Mutating a minibinder against polyomavirus small T antigen

The surface that our binder covered on polyomavirus small T antigen was formed by helices and neighbouring loops, and was rich in aromatic side chains. Every structure and effect on binding here was a computational prediction, not a measurement.

The target sequence was: MDKVLSREEAKELMGLIGLPLTCWGNLPLMKKKLAEARRRNHPDKGGCTATMARLNDLWSKAKSNLDAALKDPVLHQPVSFFWDTDFPTLGELLGPLWKPKLRETSHCMMFGLSACPCITCVLSREHRRRGKDWRRPMMWGMCWCFNCYLVWFGLPRTPAAHFWWSCILYNSTMDELGLWGKITLY

The binder began as: MFNGHFLFILYLMLMPVLENPYSSKGQIKRVIKRVRERFGISKEEMKEILYEINKRFPFPQDVEEVISLV

Structure prediction before any mutation:
Amino acid sequence: MDKVLSREEAKELMGLIGLPLTCWGNLPLMKKKLAEARRRNHPDKGGCTATMARLNDLWSKAKSNLDAALKDPVLHQPVSFFWDTDFPTLGELLGPLWKPKLRETSHCMMFGLSACPCITCVLSREHRRRGKDWRRPMMWGMCWCFNCYLVWFGLPRTPAAHFWWSCILYNSTMDELGLWGKITLY
Amino acid sequence: MFNGHFLFILYLMLMPVLENPYSSKGQIKRVIKRVRERFGISKEEMKEILYEINKRFPFPQDVEEVISLV
């Protein structure tokens, strides 16, 4: 029970490691800043032992929650984060970069390109990585690639469907979409 | 339960089938059922949510028609 990170604890952790809340779930960056925070608070350098202990406790909880979400997002969706607007949406994180990051060409929405870094293509590759048949939907909630969306909602592959799909992505968190470590925010 | 962000996400999930004049009642009913199951929403809760959504983001249909498909 105490292994569940509360919203207040997530804010405290991000403050202790010197990151804005918008970076929540960016594990490489969070690990880098954690190492810096541990160095600042290390007892050998005159740091506060209580602060170090709090930091380590919060990190243990955060890592457990993020690891669980990354491994099996269907079974243990972080519903509290989804219902809570304290954590920014993908659209808020990307701002003016939203359109160029979403899709580079019409081929991205039609076929999915193997090397394209756009969100549309990244989600298609994640589907193929987990399942060999990109035309079969995964279990509901496991995959937000455009093809899974079309199949689950019974929609034709059209620019209109891509628009509505992109609106959902825009208003979802990185955690809900499983995009941590898969796209850049620059 | 009636957080504005949540209501907007549900609206976005429903609108592709609600705005399409060629969507069948069966397709709309299936989408509502899948959304309800994804978020653990009871049928009674879903009906209340649909009224709240319609107040903020009016559906193309009469809201009672949409509710009848829950």
């Amino acid at each position: 029970m105490d292994k569940v990170l509360s919203r207040e604890e997530a804010k405290e952790l991000m403050g202790l490691i010197g990151l804005p809340l918008t970076c929540w779930g960016n594990l490489p960056l969070m690990k880098k800043k954690l190492a810096e925070a541990r160095r600042r608070n290390h007892p050998d350098k005159g740091g506060c032992t209580a602060t170090m202990a709090r930091l380590n406790d919060l990190w243990s909880k955060a890592k457990s929650n993020l690891d669980a979400a990354l491994k099996d997002p269907v079974l243990h969706q972080p519903v509290s984060f989804f219902w809570d607007t304290d954590f920014p949406t993908l659209g808020e994180l990307l701002g003016p970069l939203w359109k160029p990051k979403l899709r580079e060409t019409s081929h991205c929405m039609m076929f999915g390109l193997s090397a394209c870094p756009c969100i549309t293509c990244v989600l298609s590759r994640e589907h193929r990585r987990r399942g060999k048949d990109w035309r079969r939907p995964m279990m509901w909630g496991m995959c937000w690639c455009f093809n899974c969306y079309l199949v689950w909602f019974g929609l034709p592959r059209t620019p209109a469907a891509h628009f509505w799909w992109s609106c959902i992505l825009y208003n979802s968190t990185m955690d809900e979409l499983g995009l941590w470590g898969k796209i850049t925010l620059y | 339960m009636f957080n504005g962000h949540f209501l907007f996400i549900l609206y976005l999930m429903l609108m592709p089938v609600l705005e399409n004049p060629y969507s069948s009642k069966g397709q709309i009913k299936r989408v509502i059922k899948r959304v309800r199951e994804r978020f653990g929403i009871s049928k009674e809760e879903m009906k209340e949510i649909l009224y709240e959504i319609n107040k903020r983001f009016p559906f193309p249909q009469d809201v009672e028609e949409v509710i009848s498909l829950v």

Below, positions up to 70 are the binder's and higher ones the target's. The binder's first helix ran past target Trp164, Ile168 and Asn171, and its second met Trp140, Trp152 and Phe153. Each step started from the best design so far, the baseline.

1. Through Met13Phe/Pro16Lys/Arg34Glu/Arg38Asp, predicted affinity fell steeply. Met13 and Pro16 had rested on hydrophobic target residues, and both arginines had met Trp140. The variant could not be placed reliably. Two charge reversals and a lysine facing nonpolar surface were all plausible causes.

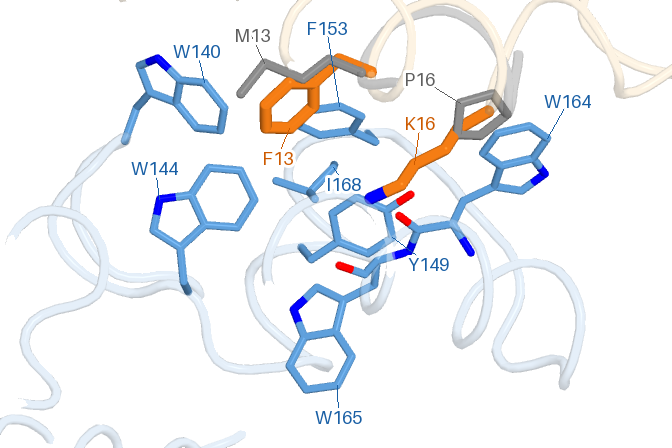
Met13Phe/Pro16Lys near target Phe153, Trp164 and Ile168, with old side chains gray, new ones orange and target residues blue. Dashes in these pictures mark polar contacts in a single prediction; the text counts only contacts that most of the models share.

2. Under Val17Ile, modelled binding was worse. Val17, on the first helix, had grazed target Phe153 and Leu155. The larger isoleucine grazed only Phe153, and the binder shifted, but such faint contacts explained little.

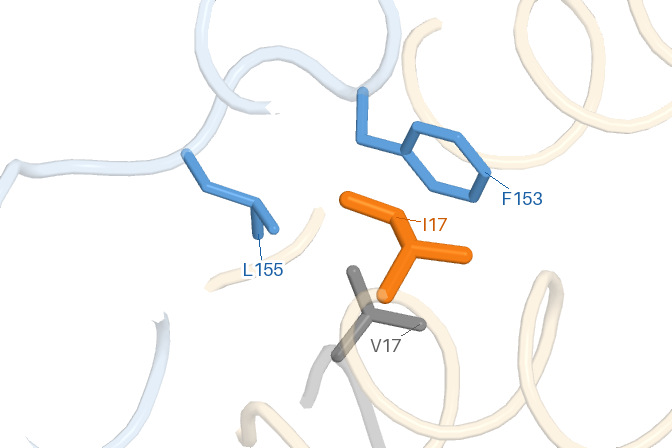
Val17Ile beside target Phe153 and Leu155.

3. Predicted binding after His5Val/Leu12Ile/Gln27Tyr/Arg38Ile deteriorated sharply. His5 and Gln27 had hydrogen-bonded to the target backbone at Asn171 and Gly154, respectively. Valine's side chain cannot do that, and tyrosine has a different reach, though without a dependable complex the cause stayed open.

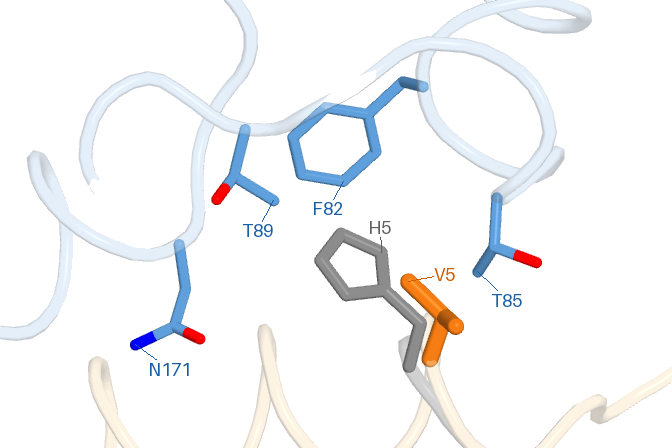
His5Val near target Thr85 and Asn171.

4. The Phe6Tyr/Phe8Ile/Gln27Asn/Phe39Val variant was computed to be strongly affinity-reducing. Phe6 and Phe39 had leaned on target Trp83, and Phe8 on Asn171. No clear arrangement emerged, perhaps because two rings were removed and the side chain reaching Gly154 was shortened.

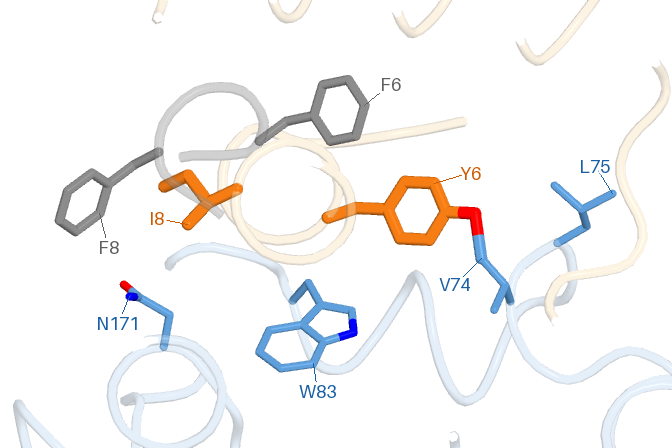
Phe6Tyr/Phe8Ile with target Trp83 and Asn171.

5. With Ile9Gln/Met15Leu, expected affinity dropped a long way. On the first helix, Ile9 had touched target Asn171 and Met15 had lain against Trp164. Either the polar glutamine or the branched leucine could have left the binder's placement so uncertain.

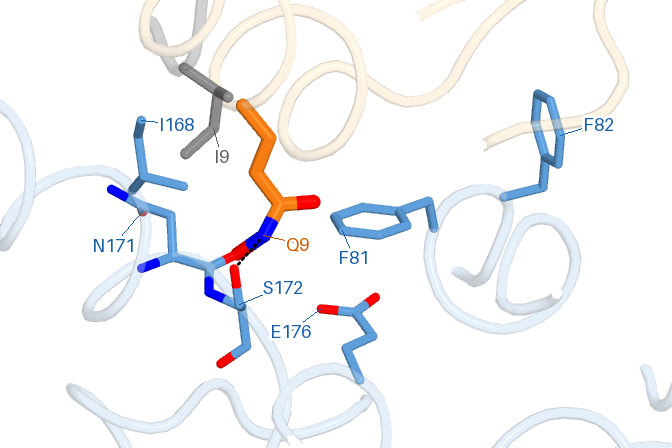
Ile9Gln near target Ile168, Asn171 and Ser172.

6. Under Ile9Met, predicted binding was better, and this became the baseline. Methionine kept the contact with target Asn171 and added Trp83 and Ile168, probably because its flexible, nonpolar chain reached farther. As the binder shifted, Arg38 gained a hydrogen bond to the Trp140 backbone, Arg34 lost its bond to that residue, and Met13 left Trp144.

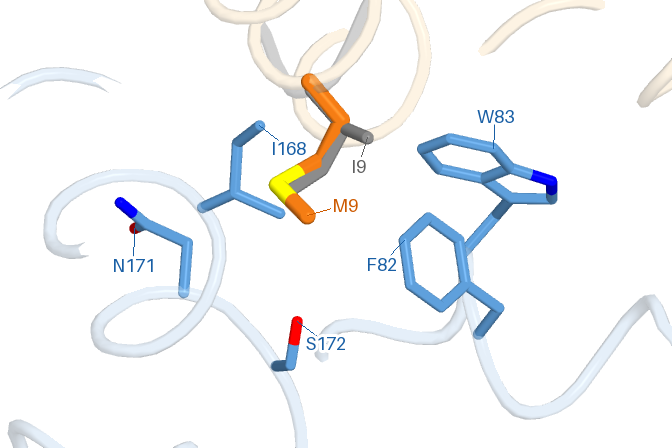
Ile9Met among target Trp83, Ile168 and Asn171.

7. Modelled binding after Leu12Asp/Gln27His deteriorated greatly. Leu12 had nestled against target Trp164, Cys167 and Ile168, and no trustworthy complex remained. Burying a carboxylate there was probably costly, although histidine may also have disturbed the hydrogen bond to Gly154.

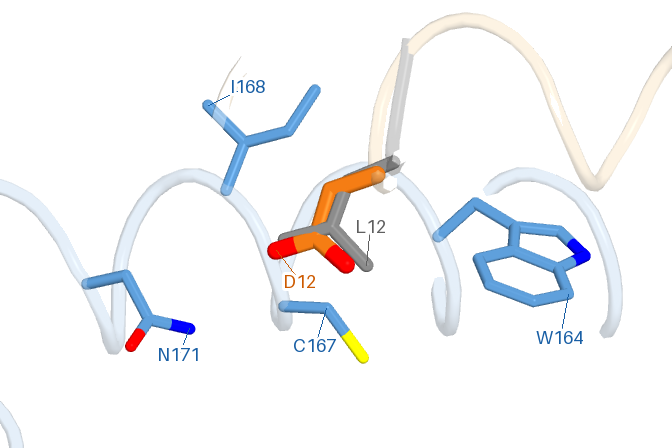
Leu12Asp facing target Trp164, Cys167 and Ile168.

8. The Met15Asn/Phe39Trp variant greatly reduced predicted affinity. The short, polar Asn15 only brushed target Trp164, where methionine had packed, and the bulky Trp39 did not keep the contact with Trp83. The binder moved, Glu19 lost its hold on Trp164, and Arg38 lost its hydrogen bond to Trp140.

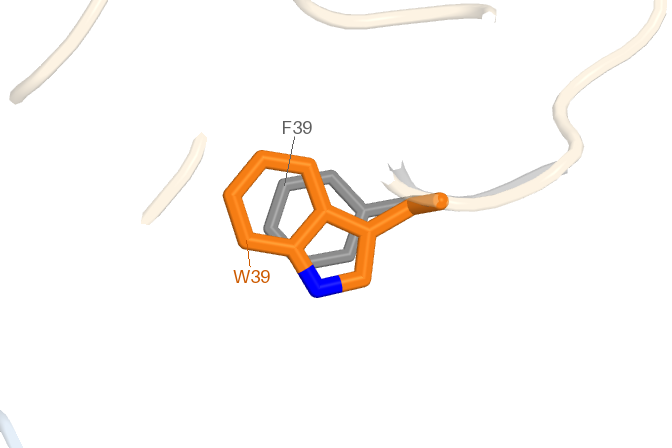
Phe39Trp, with no target residue near enough to be drawn.

9. Through Phe6Ile/Leu12Lys/Arg38Trp/Phe39Tyr, computed affinity plunged. The binder's position became unclear. Lysine brought a charge to the hydrophobic site of Leu12, a likely penalty, but the residues meeting target Trp83 and Trp140 had changed too.

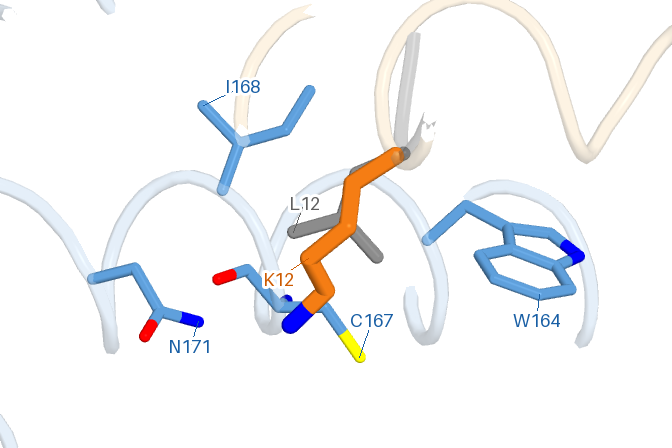
Leu12Lys near target Trp164, Cys167 and Ile168.

10. Under Phe6Arg/Glu19Ile, expected binding was far worse. Phe6 had rested on target Trp83, and Glu19 had hydrogen-bonded to Trp164, as an isoleucine side chain cannot. With no reliable structure, either the lost ring or the lost acceptor remained a possible cause.

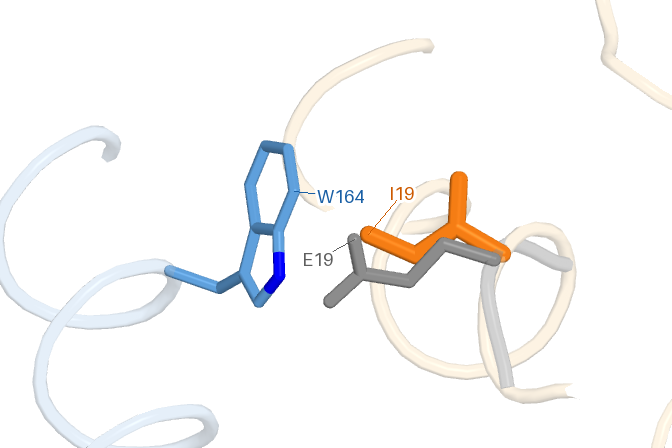
Glu19Ile beside target Trp164.

11. Predicted binding after Leu12Val/Val35Thr weakened severely. No convincing complex formed. Valine may have been too short to reach target Trp164, Cys167 and Ile168, while threonine added polarity where Val35, on the second helix, had skimmed Phe153.

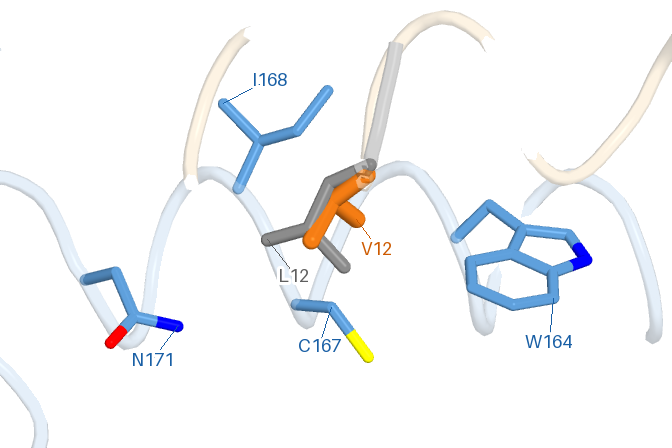
Leu12Val with target Trp164, Cys167 and Ile168.

12. Pro16Gly was modelled as an affinity-reducing mutation. The proline ring, within the first helix, had fitted against target Leu155 and Trp164. Glycine, in a shifted binder, only grazed those residues and Tyr149, suggesting that the ring supplied useful packing or rigidity.

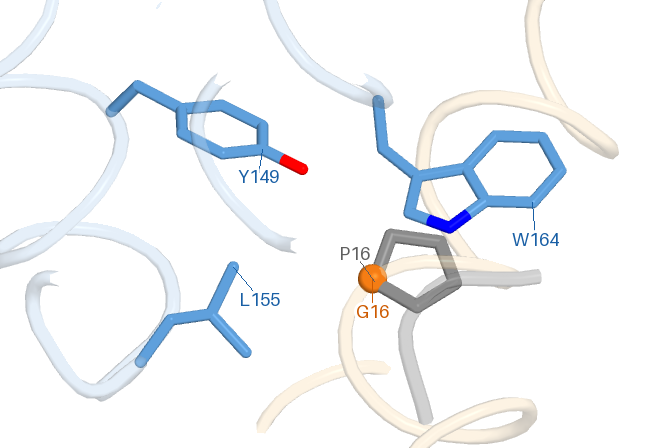
Pro16Gly near target Tyr149, Leu155 and Trp164.

13. With Pro16Trp, predicted affinity fell drastically. The binder no longer had a well-defined position. Tryptophan was probably too large for the space by target Leu155 and Trp164, just as glycine had seemed too small.

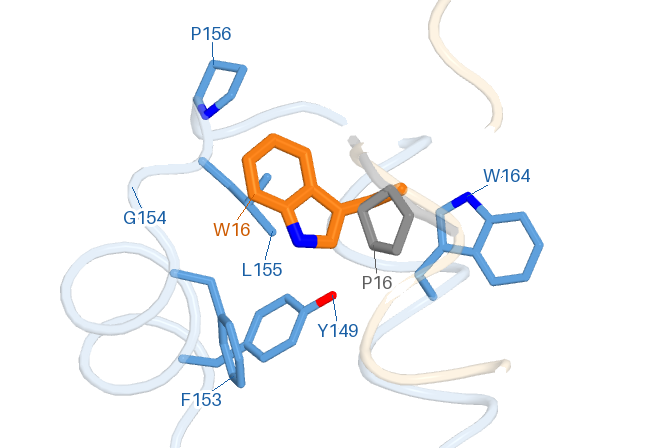
Pro16Trp among target Tyr149, Leu155 and Trp164.

14. Under Arg30His/Asp62Pro, computed binding was better, and both mutations joined the baseline. Arg30, on the second helix, had made no lasting contact, whereas histidine lightly touched target Trp152, Phe153 and Gly154 as the binder shifted. Loop position 62 had no stable contact before or after. These small differences did not establish which mutation helped.

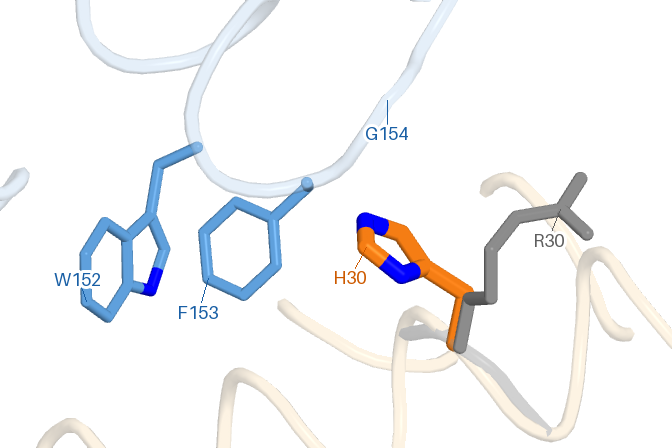
Arg30His beside target Trp152, Phe153 and Gly154.

15. Expected binding after Met9Gln/Leu12Arg/Met15Arg/Val35Leu deteriorated steeply. Three nonpolar side chains that had covered the target from Trp164 to Asn171 became polar or charged. That plausibly explained the lack of a credible complex, although Val35, against Phe153, was also replaced.

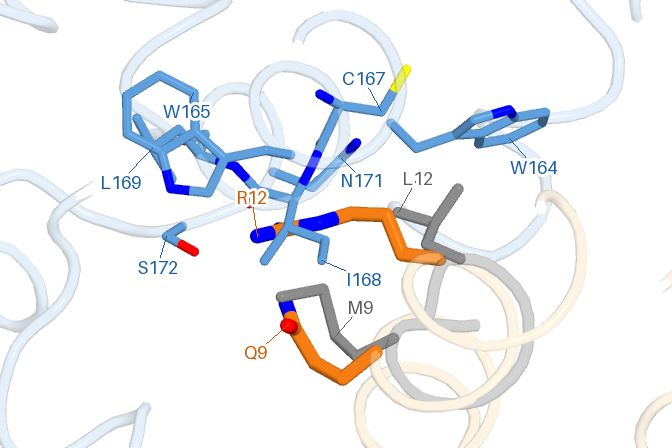
Met9Gln/Leu12Arg near target Trp164, Ile168 and Asn171.

16. The Pro16Gly/Glu19Asp variant lowered predicted affinity. Glycine again loosened the packing on target Leu155 and Trp164, while Asp19 preserved the hydrogen bond to Trp164. In the shifted complex, Val17 gained Leu155 and Arg34 left Phe153. Given step 12, glycine was the likelier cause.

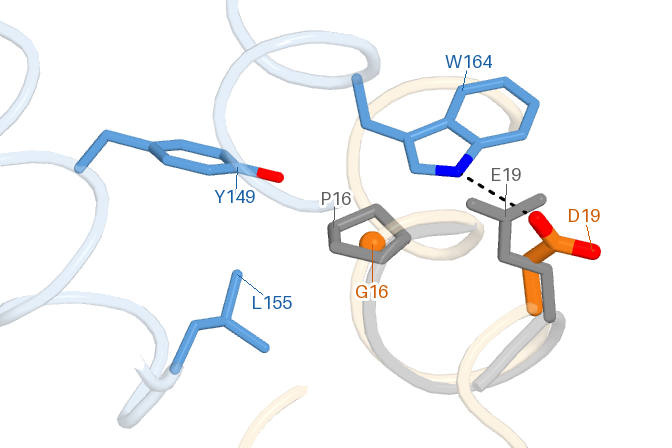
Pro16Gly/Glu19Asp with target Tyr149, Leu155 and Trp164.

17. Through Phe8Lys/Glu19Asp/Val35Ile/Arg38Leu, modelled affinity rose, giving a new baseline. Lys8 kept the packing on target Asn171 and added a hydrogen bond, which suited that polar amide. Ile35 stayed on Phe153 as the binder shifted. Asp19 touched Trp164 without a hydrogen bond, and Leu38 kept only the packing on Trp140, giving up arginine's bond to its backbone and contacts with Met139 and Trp152. No single mutation could be credited.

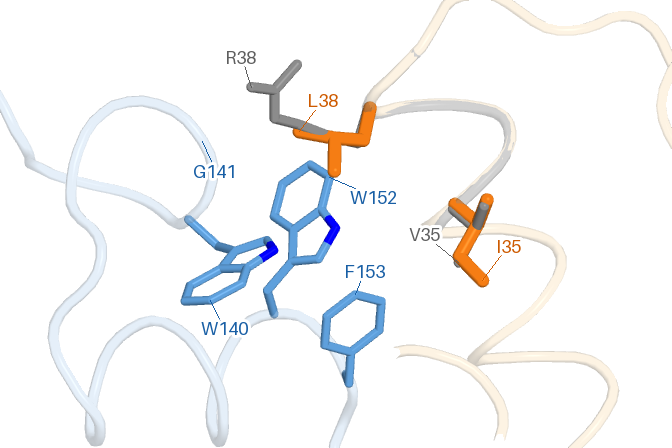
Val35Ile/Arg38Leu near target Trp140, Trp152 and Phe153.

18. Under Met9Phe, predicted binding was worse. Met9 had by now settled against target Ile168, whereas phenylalanine met Trp83 and Asn171. The binder moved, and its Asn3 gained a hydrogen bond to Asp84. The rigid ring apparently fitted less well than the flexible chain.

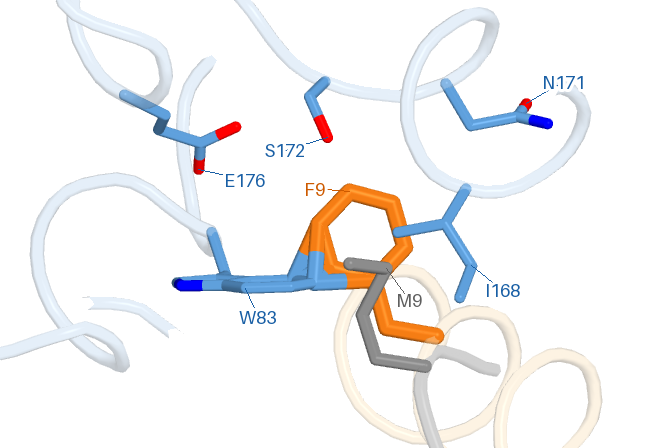
Met9Phe among target Trp83, Ile168 and Asn171.

The best design came from step 17 and carried Phe8Lys/Ile9Met/Glu19Asp/Arg30His/Val35Ile/Arg38Leu/Asp62Pro. It was predicted to bind far better than the starting design, with a confidently modelled interface.

Its sequence was: MFNGHFLKMLYLMLMPVLDNPYSSKGQIKHVIKRIRELFGISKEEMKEILYEINKRFPFPQPVEEVISLV

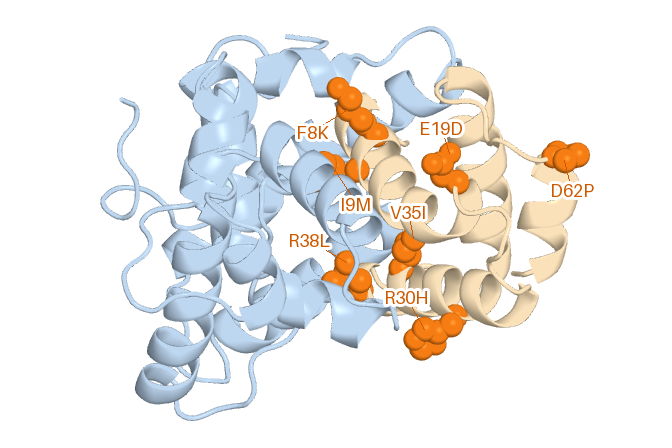
The whole final complex, with the target pale blue, the binder pale orange and side chains that differ from the start as orange spheres.

So what did this target want? On the binder's first helix, the predictions favored fitted nonpolar side chains: flexible Met9 on target Ile168, Leu12 against Trp164, Cys167 and Ile168, Met13 on Phe153, Met15 on Trp164, and compact Pro16 by Leu155 and Trp164. Polar residues flanked them, with His5 and Lys8 at Asn171 and an acidic residue at position 19 beside Trp164.

On the second helix, they favored His30, Val31 and Ile35 around target Phe153, Arg34 hydrogen-bonded to Trp152, and Leu38 on Trp140. They argued against glycine or tryptophan at binder position 16, phenylalanine at 9 and isoleucine at 17. Every variant replacing Leu12, Met15, Phe6, Gln27 or Phe39 also fared far worse, though always alongside other mutations, so those warnings were less certain.